The target is a DUF2284 domain-containing protein from the DPANN group of archaea, and the sequence shown may be one domain of it.

Target sequence: MILKICPEILEYSKEVQKLCCKKYPQHPKGCPNYAKKEGCPPQPLINEVLDFKQPIYLIYTEFKIGNFARGIKKAHPEWTEKQCYNLRYWQPKARKIQRREEGKAELLFNLTKIIKSPEANGINIDSLFKKLNMPLEWPPRKITRLVSIGGYAI

Starting minibinder, 85 residues: DEELIDQLARFLEDANDDERAFLRFIARIHQILASGRNVERRARRAYRRFRRAVPGMDPVREYERLLPERSPVVEAVLRQLRRLQ

Predicted starting complex, target first:
Amino acid sequence: MILKICPEILEYSKEVQKLCCKKYPQHPKGCPNYAKKEGCPPQPLINEVLDFKQPIYLIYTEFKIGNFARGIKKAHPEWTEKQCYNLRYWQPKARKIQRREEGKAELLFNLTKIIKSPEANGINIDSLFKKLNMPLEWPPRKITRLVSIGGYAI
Amino acid sequence: DEELIDQLARFLEDANDDERAFLRFIARIHQILASGRNVERRARRAYRRFRRAVPGMDPVREYERLLPERSPVVEAVLRQLRRLQ
């Protein structure tokens, strides 16, 4: 899905970037790719990368994680719910769908920049979806959303 | 229309820099032809930008390779590309 949004609904801060570093409990000091991989924190804040005087696009995929996990449970009846929801199994498929949507947005709107990990650029994704009346599930049970922000580089 | 954009987006997933510049140019030509407004001027401007970015690529040959099935849209794009060369 591709949705034109007003930049005013984007809540962003350096504090959100720090939370991105703490989202991996198996990495107590943050993401193992911190400052080593494109799109990983620390990144410039979104207002330092995209021209807010030009259109901003929300690019997202709704992945039916509940249906996917039930499919895994059928194939592995002895597995726990946690194992069936493990991101290792569903995330590659969901990311492929999201990459397609990013490509469509780029071609349709002649975008010059796509922010593929918006939280690394300080964007509060939960706040964004609440303002759009599309609240996220915590934890994800029925659906999860993969999100990118597209626009035009400064 | 949307099927063609989806096909072009599939090619973007594994595209190198030259192929990406080509696909952006082709998507621009599709939009220019669909609009019907100032087609020759806008197409020429897009072509000059593409030629600067990828001077060694033949856009007619590359387009035919990626979209071998002939439709009225594909034929219109090919005609425009030949006019630009």
């Amino acid at each position: 899905m591709i949705l034109k949004i007003c930049p005013e609904i984007l809540e962003y801060s350096k504090e959100v970037q720090k939370l991105c570093c703490k989202k991996y409990p198996q990495h107590p000091k943050g993401c193992p790719n911190y400052a080593k991989k494109e799109g990983c924190p620390p990144q410039p804040l979104i207002n330092e990368v995209l021209d807010f005087k030009q259109p901003i696009y929300l690019i997202y995929t709704e992945f039916k994680i509940g249906n996917f996990a039930r499919g895994i449970k059928k194939a592995h009846p002895e597995w726990t719910e946690k194992q069936c929801y493990n991101l290792r199994y569903w995330q590659p498929k969901a990311r492929k769908i999201q990459r397609r949507e990013e490509g469509k947005a780029e071609l349709l709107f002649n975008l010059t920049k796509i922010i593929k990990s918006p939280e690394a650029n300080g964007i509060n994704i939960d706040s964004l979806f609440k303002k759009l009346n599309m609240p996220l599930e915590w934890p994800p049970r029925k659906i999860t959303r993969l999100v990118s922000i597209g626009g035009y580089a400064i | 229309d949307e099927e063609l954009i989806d096909q072009l987006a599939r090619f973007l997933e594994d595209a190198n820099d030259d192929e990406r510049a080509f696909l952006r140019f082709i998507a621009r030509i599709h939009q220019i032809l669909a609009s019907g407004r100032n087609v020759e001027r806008r197409a020429r401007r897009a072509y000059r930008r593409f030629r600067r970015a990828v001077p060694g690529m033949d856009p007619v040959r590359e387009y035919e390779r990626l979209l071998p099935e002939r439709s009225p849209v594909v034929e219109a794009v090919l005609r425009q590309l030949r006019r630009l060369q």

The site was a helical stretch of the target and the loop after it. It ran from basic Arg99, Arg100 and Lys104, around Gly103 and acidic Glu106, to hydrophobic Leu107, Leu108 and Phe109, ending at loop residues Asn110 and Leu111. The binder faced it with its first two helices. All structures and outcomes here were computed, not measured.

## Round 1: Glu13

When Glu13 to Gly was put into the binder's first helix, predicted affinity held about level. Glu13 had formed a salt bridge with target Arg100, whereas glycine made no lasting contact, so the bridge appeared dispensable. The starting design remained the parent, the best design so far.

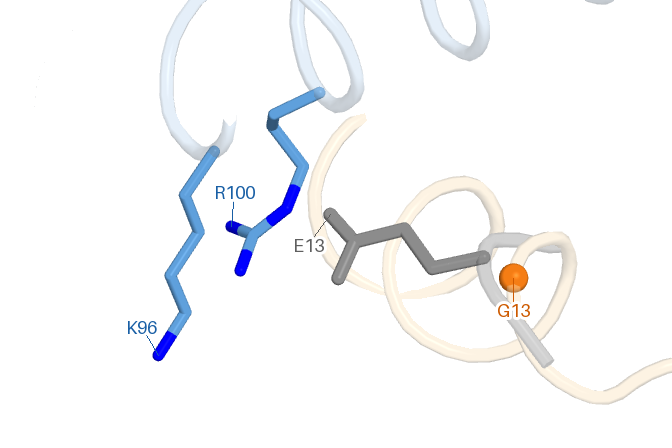
Glu13 to Gly near target Lys96 and Arg100, with the old side chain gray, the new orange and target residues blue. These views use one predicted model apiece and draw its polar contacts as dashes; the text goes by what most predictions agree on, which may be fewer bonds.

## Round 2: Arg10, Glu13, Leu23

Due to Arg10 to Ala, Glu13 to Trp and Leu23 to Tyr, the modelled interaction was severely undermined. Binder Arg10 and Glu13 had rested against target Arg100, and Leu23, in the second helix, had grazed target Leu107. The variant could not be placed reliably, perhaps because of the added bulk, and was dropped.

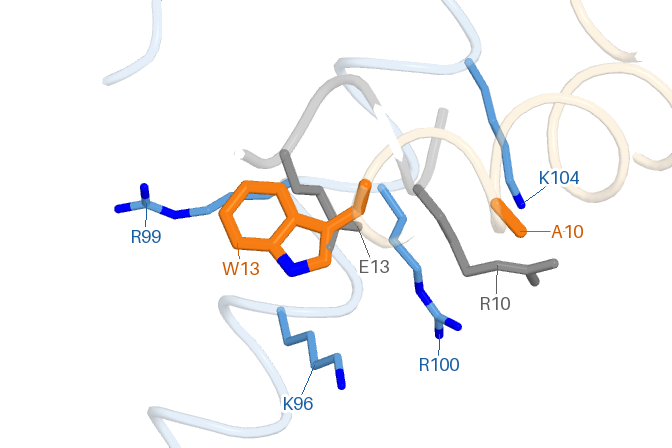
Glu13 to Trp and Arg10 to Ala near target Arg99, Arg100 and Lys104.

## Round 3: Glu13

Glu13 to Leu weakened predicted binding and was not kept. Leucine leaned on target Arg99 instead of pairing with Arg100, and binder Ile5 lost touch with target Lys104. Since glycine had been tolerated, the likely cost was a hydrophobic group among charges rather than the missing bridge.

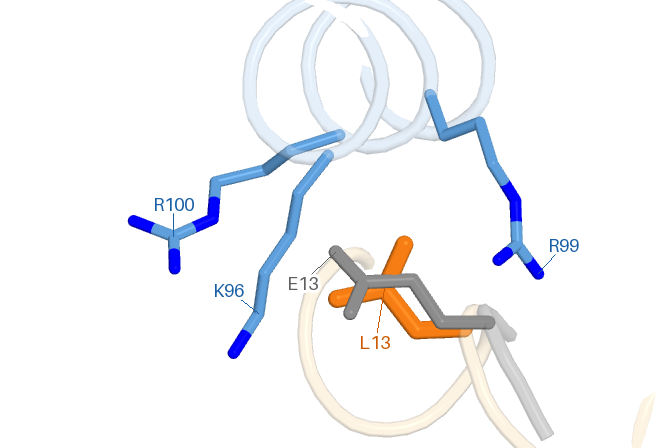
Glu13 to Leu near target Arg99 and Arg100.

## Round 4: Arg24

With Arg24 to Gln, the binder was predicted to hold the target less firmly, so the parent stayed. From the second helix, arginine had made a salt bridge to target Glu106 and hydrogen bonds to Asn110 and the Leu111 backbone. The shorter, neutral glutamine offered only a hydrogen bond to Glu106, apparently too little to compensate.

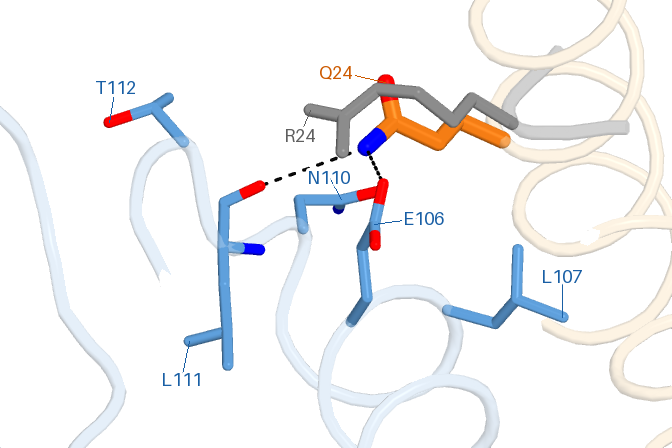
Arg24 to Gln beside target Glu106, Asn110 and Leu111.

## Round 5: Glu13, Arg24

When Glu13 to Tyr and Arg24 to Leu were introduced, predicted affinity fell sharply, and both were discarded. No dependable complex emerged. Leucine could not supply arginine's polar bonds to target Glu106 and the loop, though the tyrosine replacing the partner of target Arg100 may also have contributed.

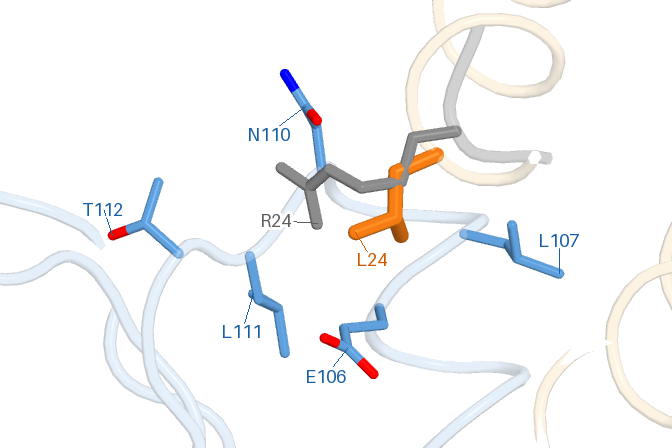
Arg24 to Leu beside target Glu106, Asn110 and Leu111.

## Round 6: Arg10

Due to Arg10 to Gly, the modelled interaction was reinforced, and this variant became the parent. The first-helix arginine had pressed against target Arg100, putting two positive charges together, while glycine only brushed it. Relief of that repulsion probably explained the gain, which came even though binder Ile5 lost contact with target Lys104.

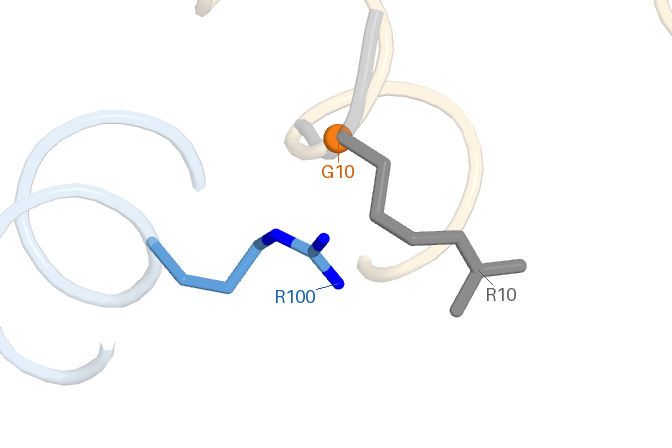
Arg10 to Gly opposite target Arg100.

## Round 7: Leu8, Arg20, Gln31

Leu8 to Trp, Arg20 to Lys and Gln31 to Leu together greatly weakened predicted binding and were dropped. In the parent, Leu8 had skimmed target Leu107, Arg20 had paired with target Glu106, and Gln31 had hydrogen-bonded to the backbone of target Leu108. The variant's placement was uncertain, leaving tryptophan's bulk and lysine's shorter reach as possible causes.

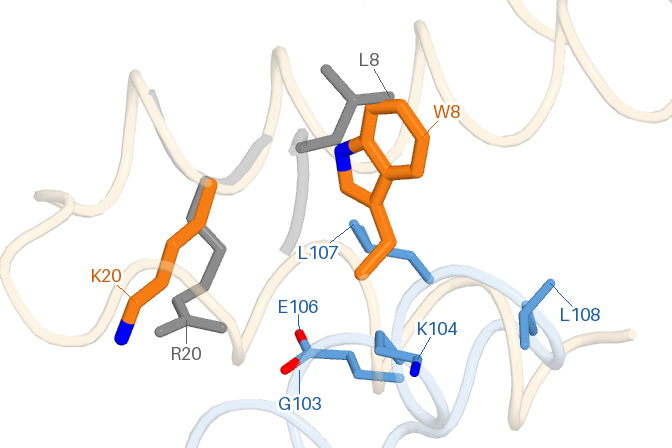
Leu8 to Trp and Arg20 to Lys, overlaid on the parent's pose near target Glu106 and Leu107.

## Round 8: Ala27, Arg49, Glu75

With Ala27 to Ser, Arg49 to Ala and Glu75 to Arg, the binder was predicted to hold the target about as firmly, and the parent was retained. Serine preserved alanine's contact with target Leu107 and added a hydrogen bond to its backbone, as did binder Gln31. Those bonds may merely have replaced bonds to water. The other two positions lay away from the interface.

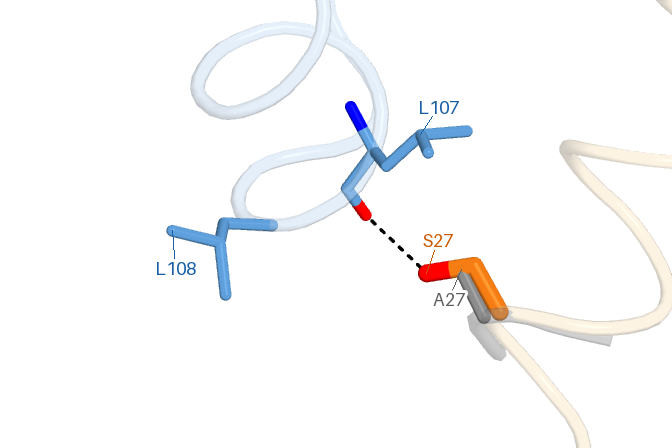
Ala27 to Ser beside target Leu107 and Leu108.

## Round 9: Gln31, Glu69

When Gln31 to Val and Glu69 to Asp went in, predicted affinity rose, and both were carried forward. Valine traded the hydrogen bond to the target's Leu108 backbone for light contact with Leu107 and Leu108, while binder Arg28 settled against target Asn110. Position 69, in a binder loop, stayed out of contact. A nonpolar residue may have suited the leucine patch, but neither change was tested alone.

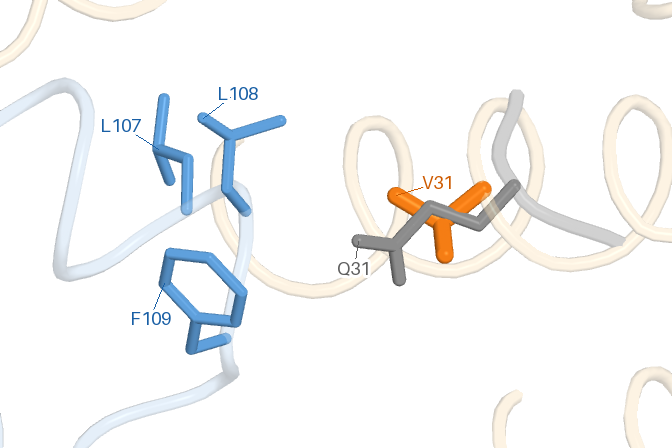
Gln31 to Val near target Leu107, Leu108 and Phe109.

## Round 10: Ile5

Due to Ile5 to His, the modelled interaction was badly undermined, and isoleucine stayed. Early in the first helix, it had lain against target Leu108, whereas histidine gave no trustworthy bound arrangement. A polar ring was probably a poor partner for that leucine.

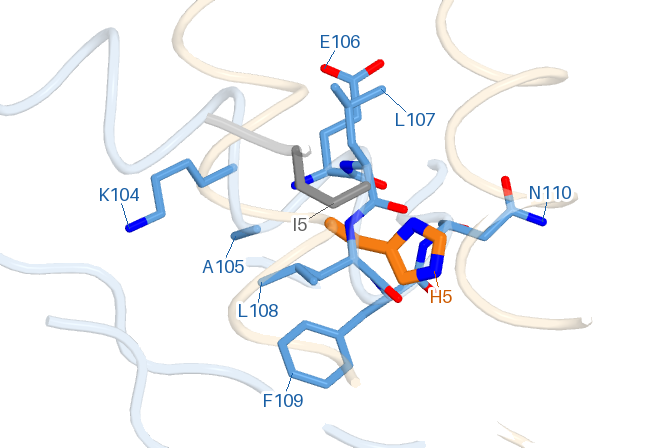
Ile5 to His, overlaid on the parent's pose near target Lys104 and Leu108.

## Round 11: Leu12

Leu12 to Phe weakened predicted binding greatly and was rejected. This first-helix leucine had fitted against target Gly103 and Leu107, and the variant could not be positioned with confidence. The space over the glycine seemingly could not take a larger, rigid ring.

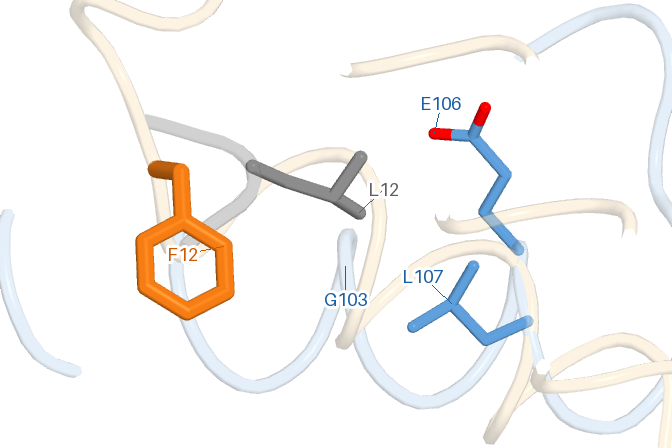
Leu12 to Phe, overlaid on the parent's pose near target Gly103 and Leu107.

## Round 12: Gly10, Ala27

With Gly10 to Leu and Ala27 to Phe, the binder was predicted to hold the target far less firmly, and neither was kept. Both replaced small residues, one beside target Arg100 and the other against target Leu107. Crowding was plausible, but there was no reliable complex to confirm it.

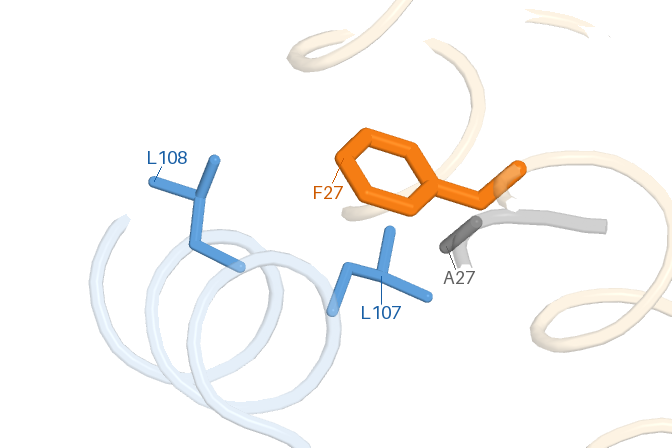
Ala27 to Phe beside target Leu107 and Leu108.

## Round 13: Leu12, Arg24, Ala27

When Leu12 to Asn, Arg24 to Gln and Ala27 to Tyr were combined, predicted affinity fell steeply, and the parent stood. No clear binding mode remained. Besides the glutamine, already unfavorable alone, the set placed a polar amide and a bulky ring where nonpolar side chains had met target Leu107.

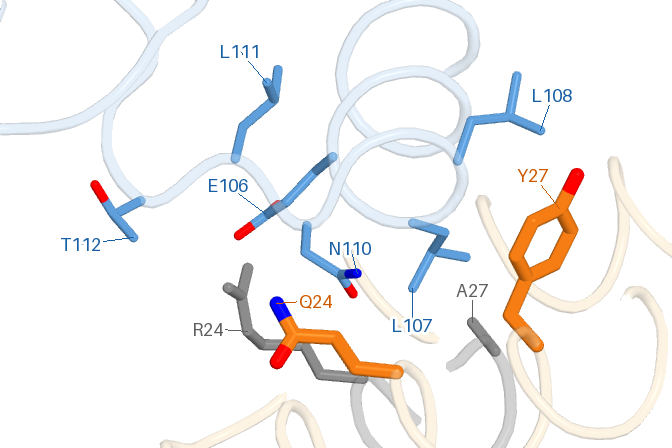
Arg24 to Gln and Ala27 to Tyr near target Glu106, Leu107 and Asn110.

## Round 14: Phe11, Arg24, Val31

Due to Phe11 to Ile, Arg24 to His and Val31 to Leu, the modelled interaction was reinforced, giving a new parent. Histidine gave up arginine's salt bridge and its bond to target Leu111, but hydrogen-bonded to target Glu106 and Asn110 and nestled against both and Leu107. Leucine reached target Leu108 more fully than valine had, and position 11 stayed off the target.

Elsewhere, binder Leu12 gained contact with target Glu106 and binder Glu13 with target Arg99, while binder Arg28 eased away from target Asn110. Closer packing probably helped, though no single change could be credited.

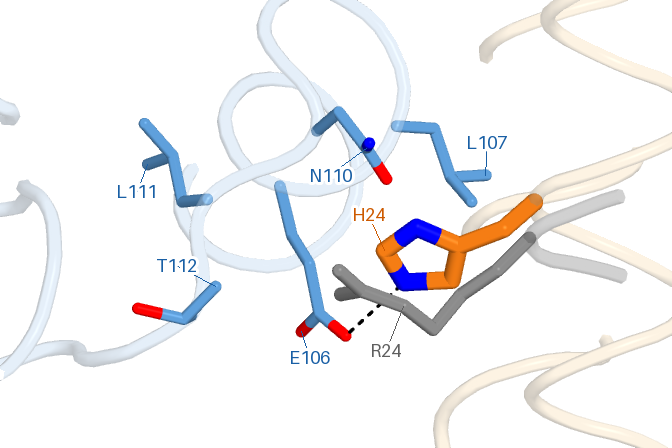
Arg24 to His beside target Glu106, Leu107 and Asn110.

## Round 15: His24

His24 to Tyr drastically weakened predicted binding, so histidine stayed. The variant had no dependable position on the target. Tyrosine is longer and lacks ring nitrogens, so it presumably could not reproduce the compact link to target Glu106 and Asn110.

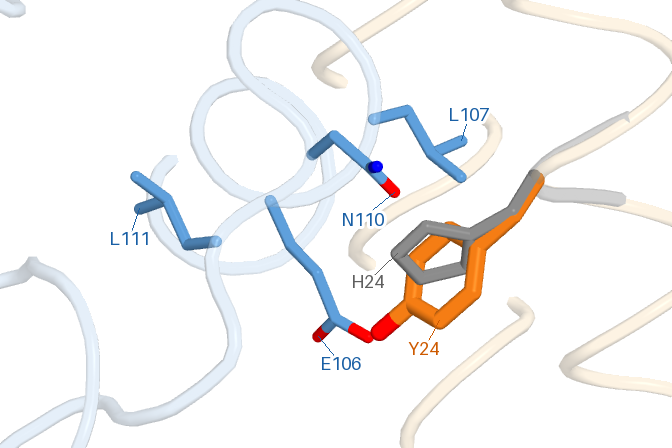
His24 to Tyr, overlaid on the parent's pose near target Glu106 and Asn110.

## Round 16: Leu12, Leu23

With Leu12 to Asn and Leu23 to Pro, the binder's predicted hold was far looser, and both were discarded. Leu12 had covered target Gly103, Glu106 and Leu107, with Leu23 at the edge of Leu107. The new contacts were unresolved, but asparagine removed hydrophobic surface and proline may have broken the second helix.

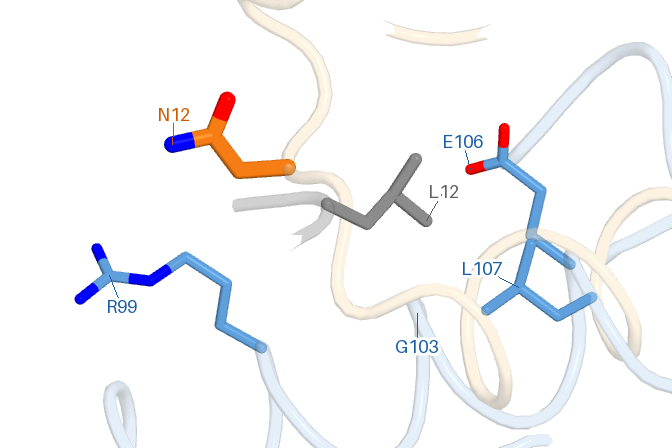
Leu12 to Asn, overlaid on the parent's pose near target Gly103, Glu106 and Leu107.

## Round 17: Ala9, Glu13, Arg28

When Ala9 to His, Glu13 to Lys and Arg28 to Thr were put in, predicted affinity plunged, and the set was dropped. No credible complex was found. Histidine may have been too large for alanine's place against target Gly103 and Lys104, and lysine may have repelled target Arg99 and Arg100, which glutamate had bridged. Binder Arg28 had made only glancing contacts.

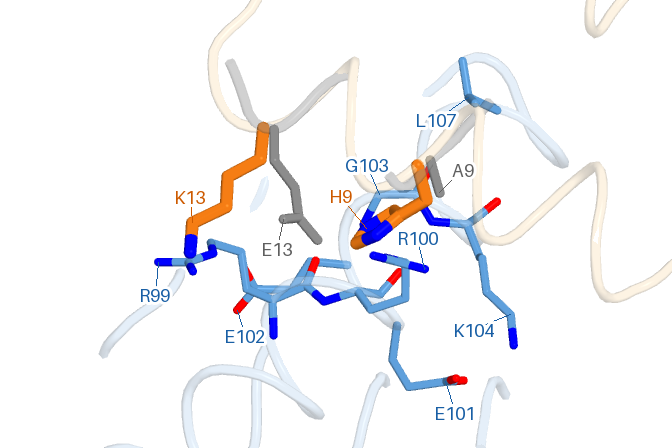
Ala9 to His and Glu13 to Lys, overlaid on the parent's pose near target Arg99, Arg100 and Gly103.

## Round 18: Ile5, Asp6, Glu13

Due to Ile5 to Val, Asp6 to Ser and Glu13 to Tyr, the modelled interaction was heavily undermined, and the parent was kept. Valine still met target Lys104 and Leu108 and added Leu107. Serine, however, lost aspartate's salt bridge to target Arg100, and tyrosine lay against target Arg99 without bridging either arginine. Removing both acids facing the basic patch was the likeliest cause.

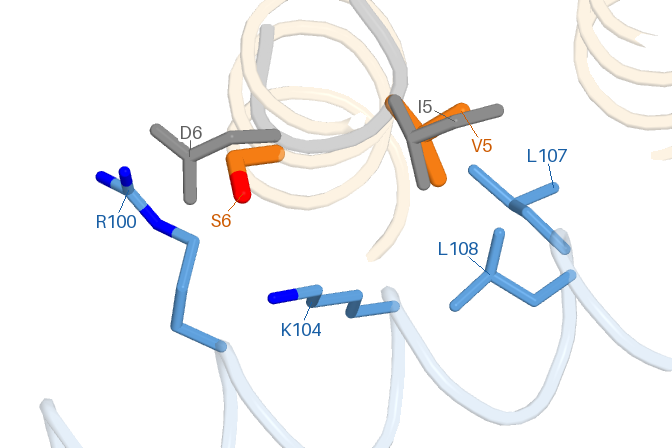
Ile5 to Val and Asp6 to Ser near target Arg100, Lys104 and Leu108.

## The resulting design

The best design came from round 14 and was predicted to bind far better than the start. It carried Arg10 to Gly, Phe11 to Ile, Arg24 to His, Gln31 to Leu (by way of Val) and Glu69 to Asp.

Final sequence: DEELIDQLAGILEDANDDERAFLHFIARIHLILASGRNVERRARRAYRRFRRAVPGMDPVREYERLLPDRSPVVEAVLRQLRRLQ

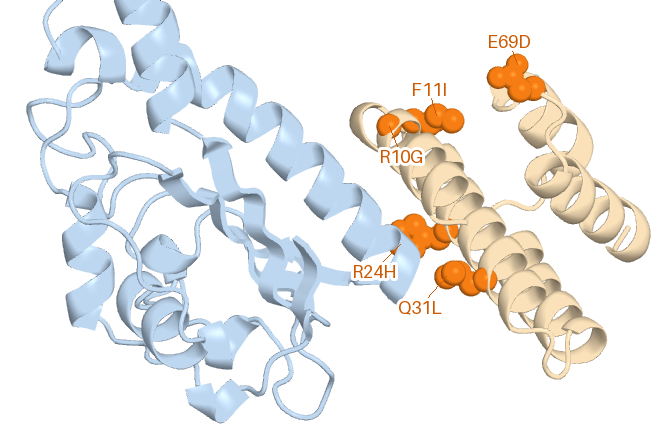
The final complex, with the target pale blue, the binder pale orange and side chains that differ from the start as orange spheres.

## What the predictions favored

The predictions favored an aliphatic binder face over target Gly103, Leu107 and Leu108, made of Ile5, Leu12 and Leu31, with small residues at 9 and 27. Around it, binder Asp6 and Glu13 met the target's arginines, although Glu13 alone could give way to glycine in the starting design. Binder Arg20 paired with target Glu106, and position 24 did best with histidine or arginine, each engaging both target Glu106 and Asn110.

Single changes argued against arginine at binder position 10, next to target Arg100, and against histidine at 5, phenylalanine at 12, leucine at 13, and glutamine or tyrosine at 24. Combined changes suggested, less certainly, avoiding large rings at 9 and 27, proline within the second helix, and the loss of both acids facing the target's basic patch.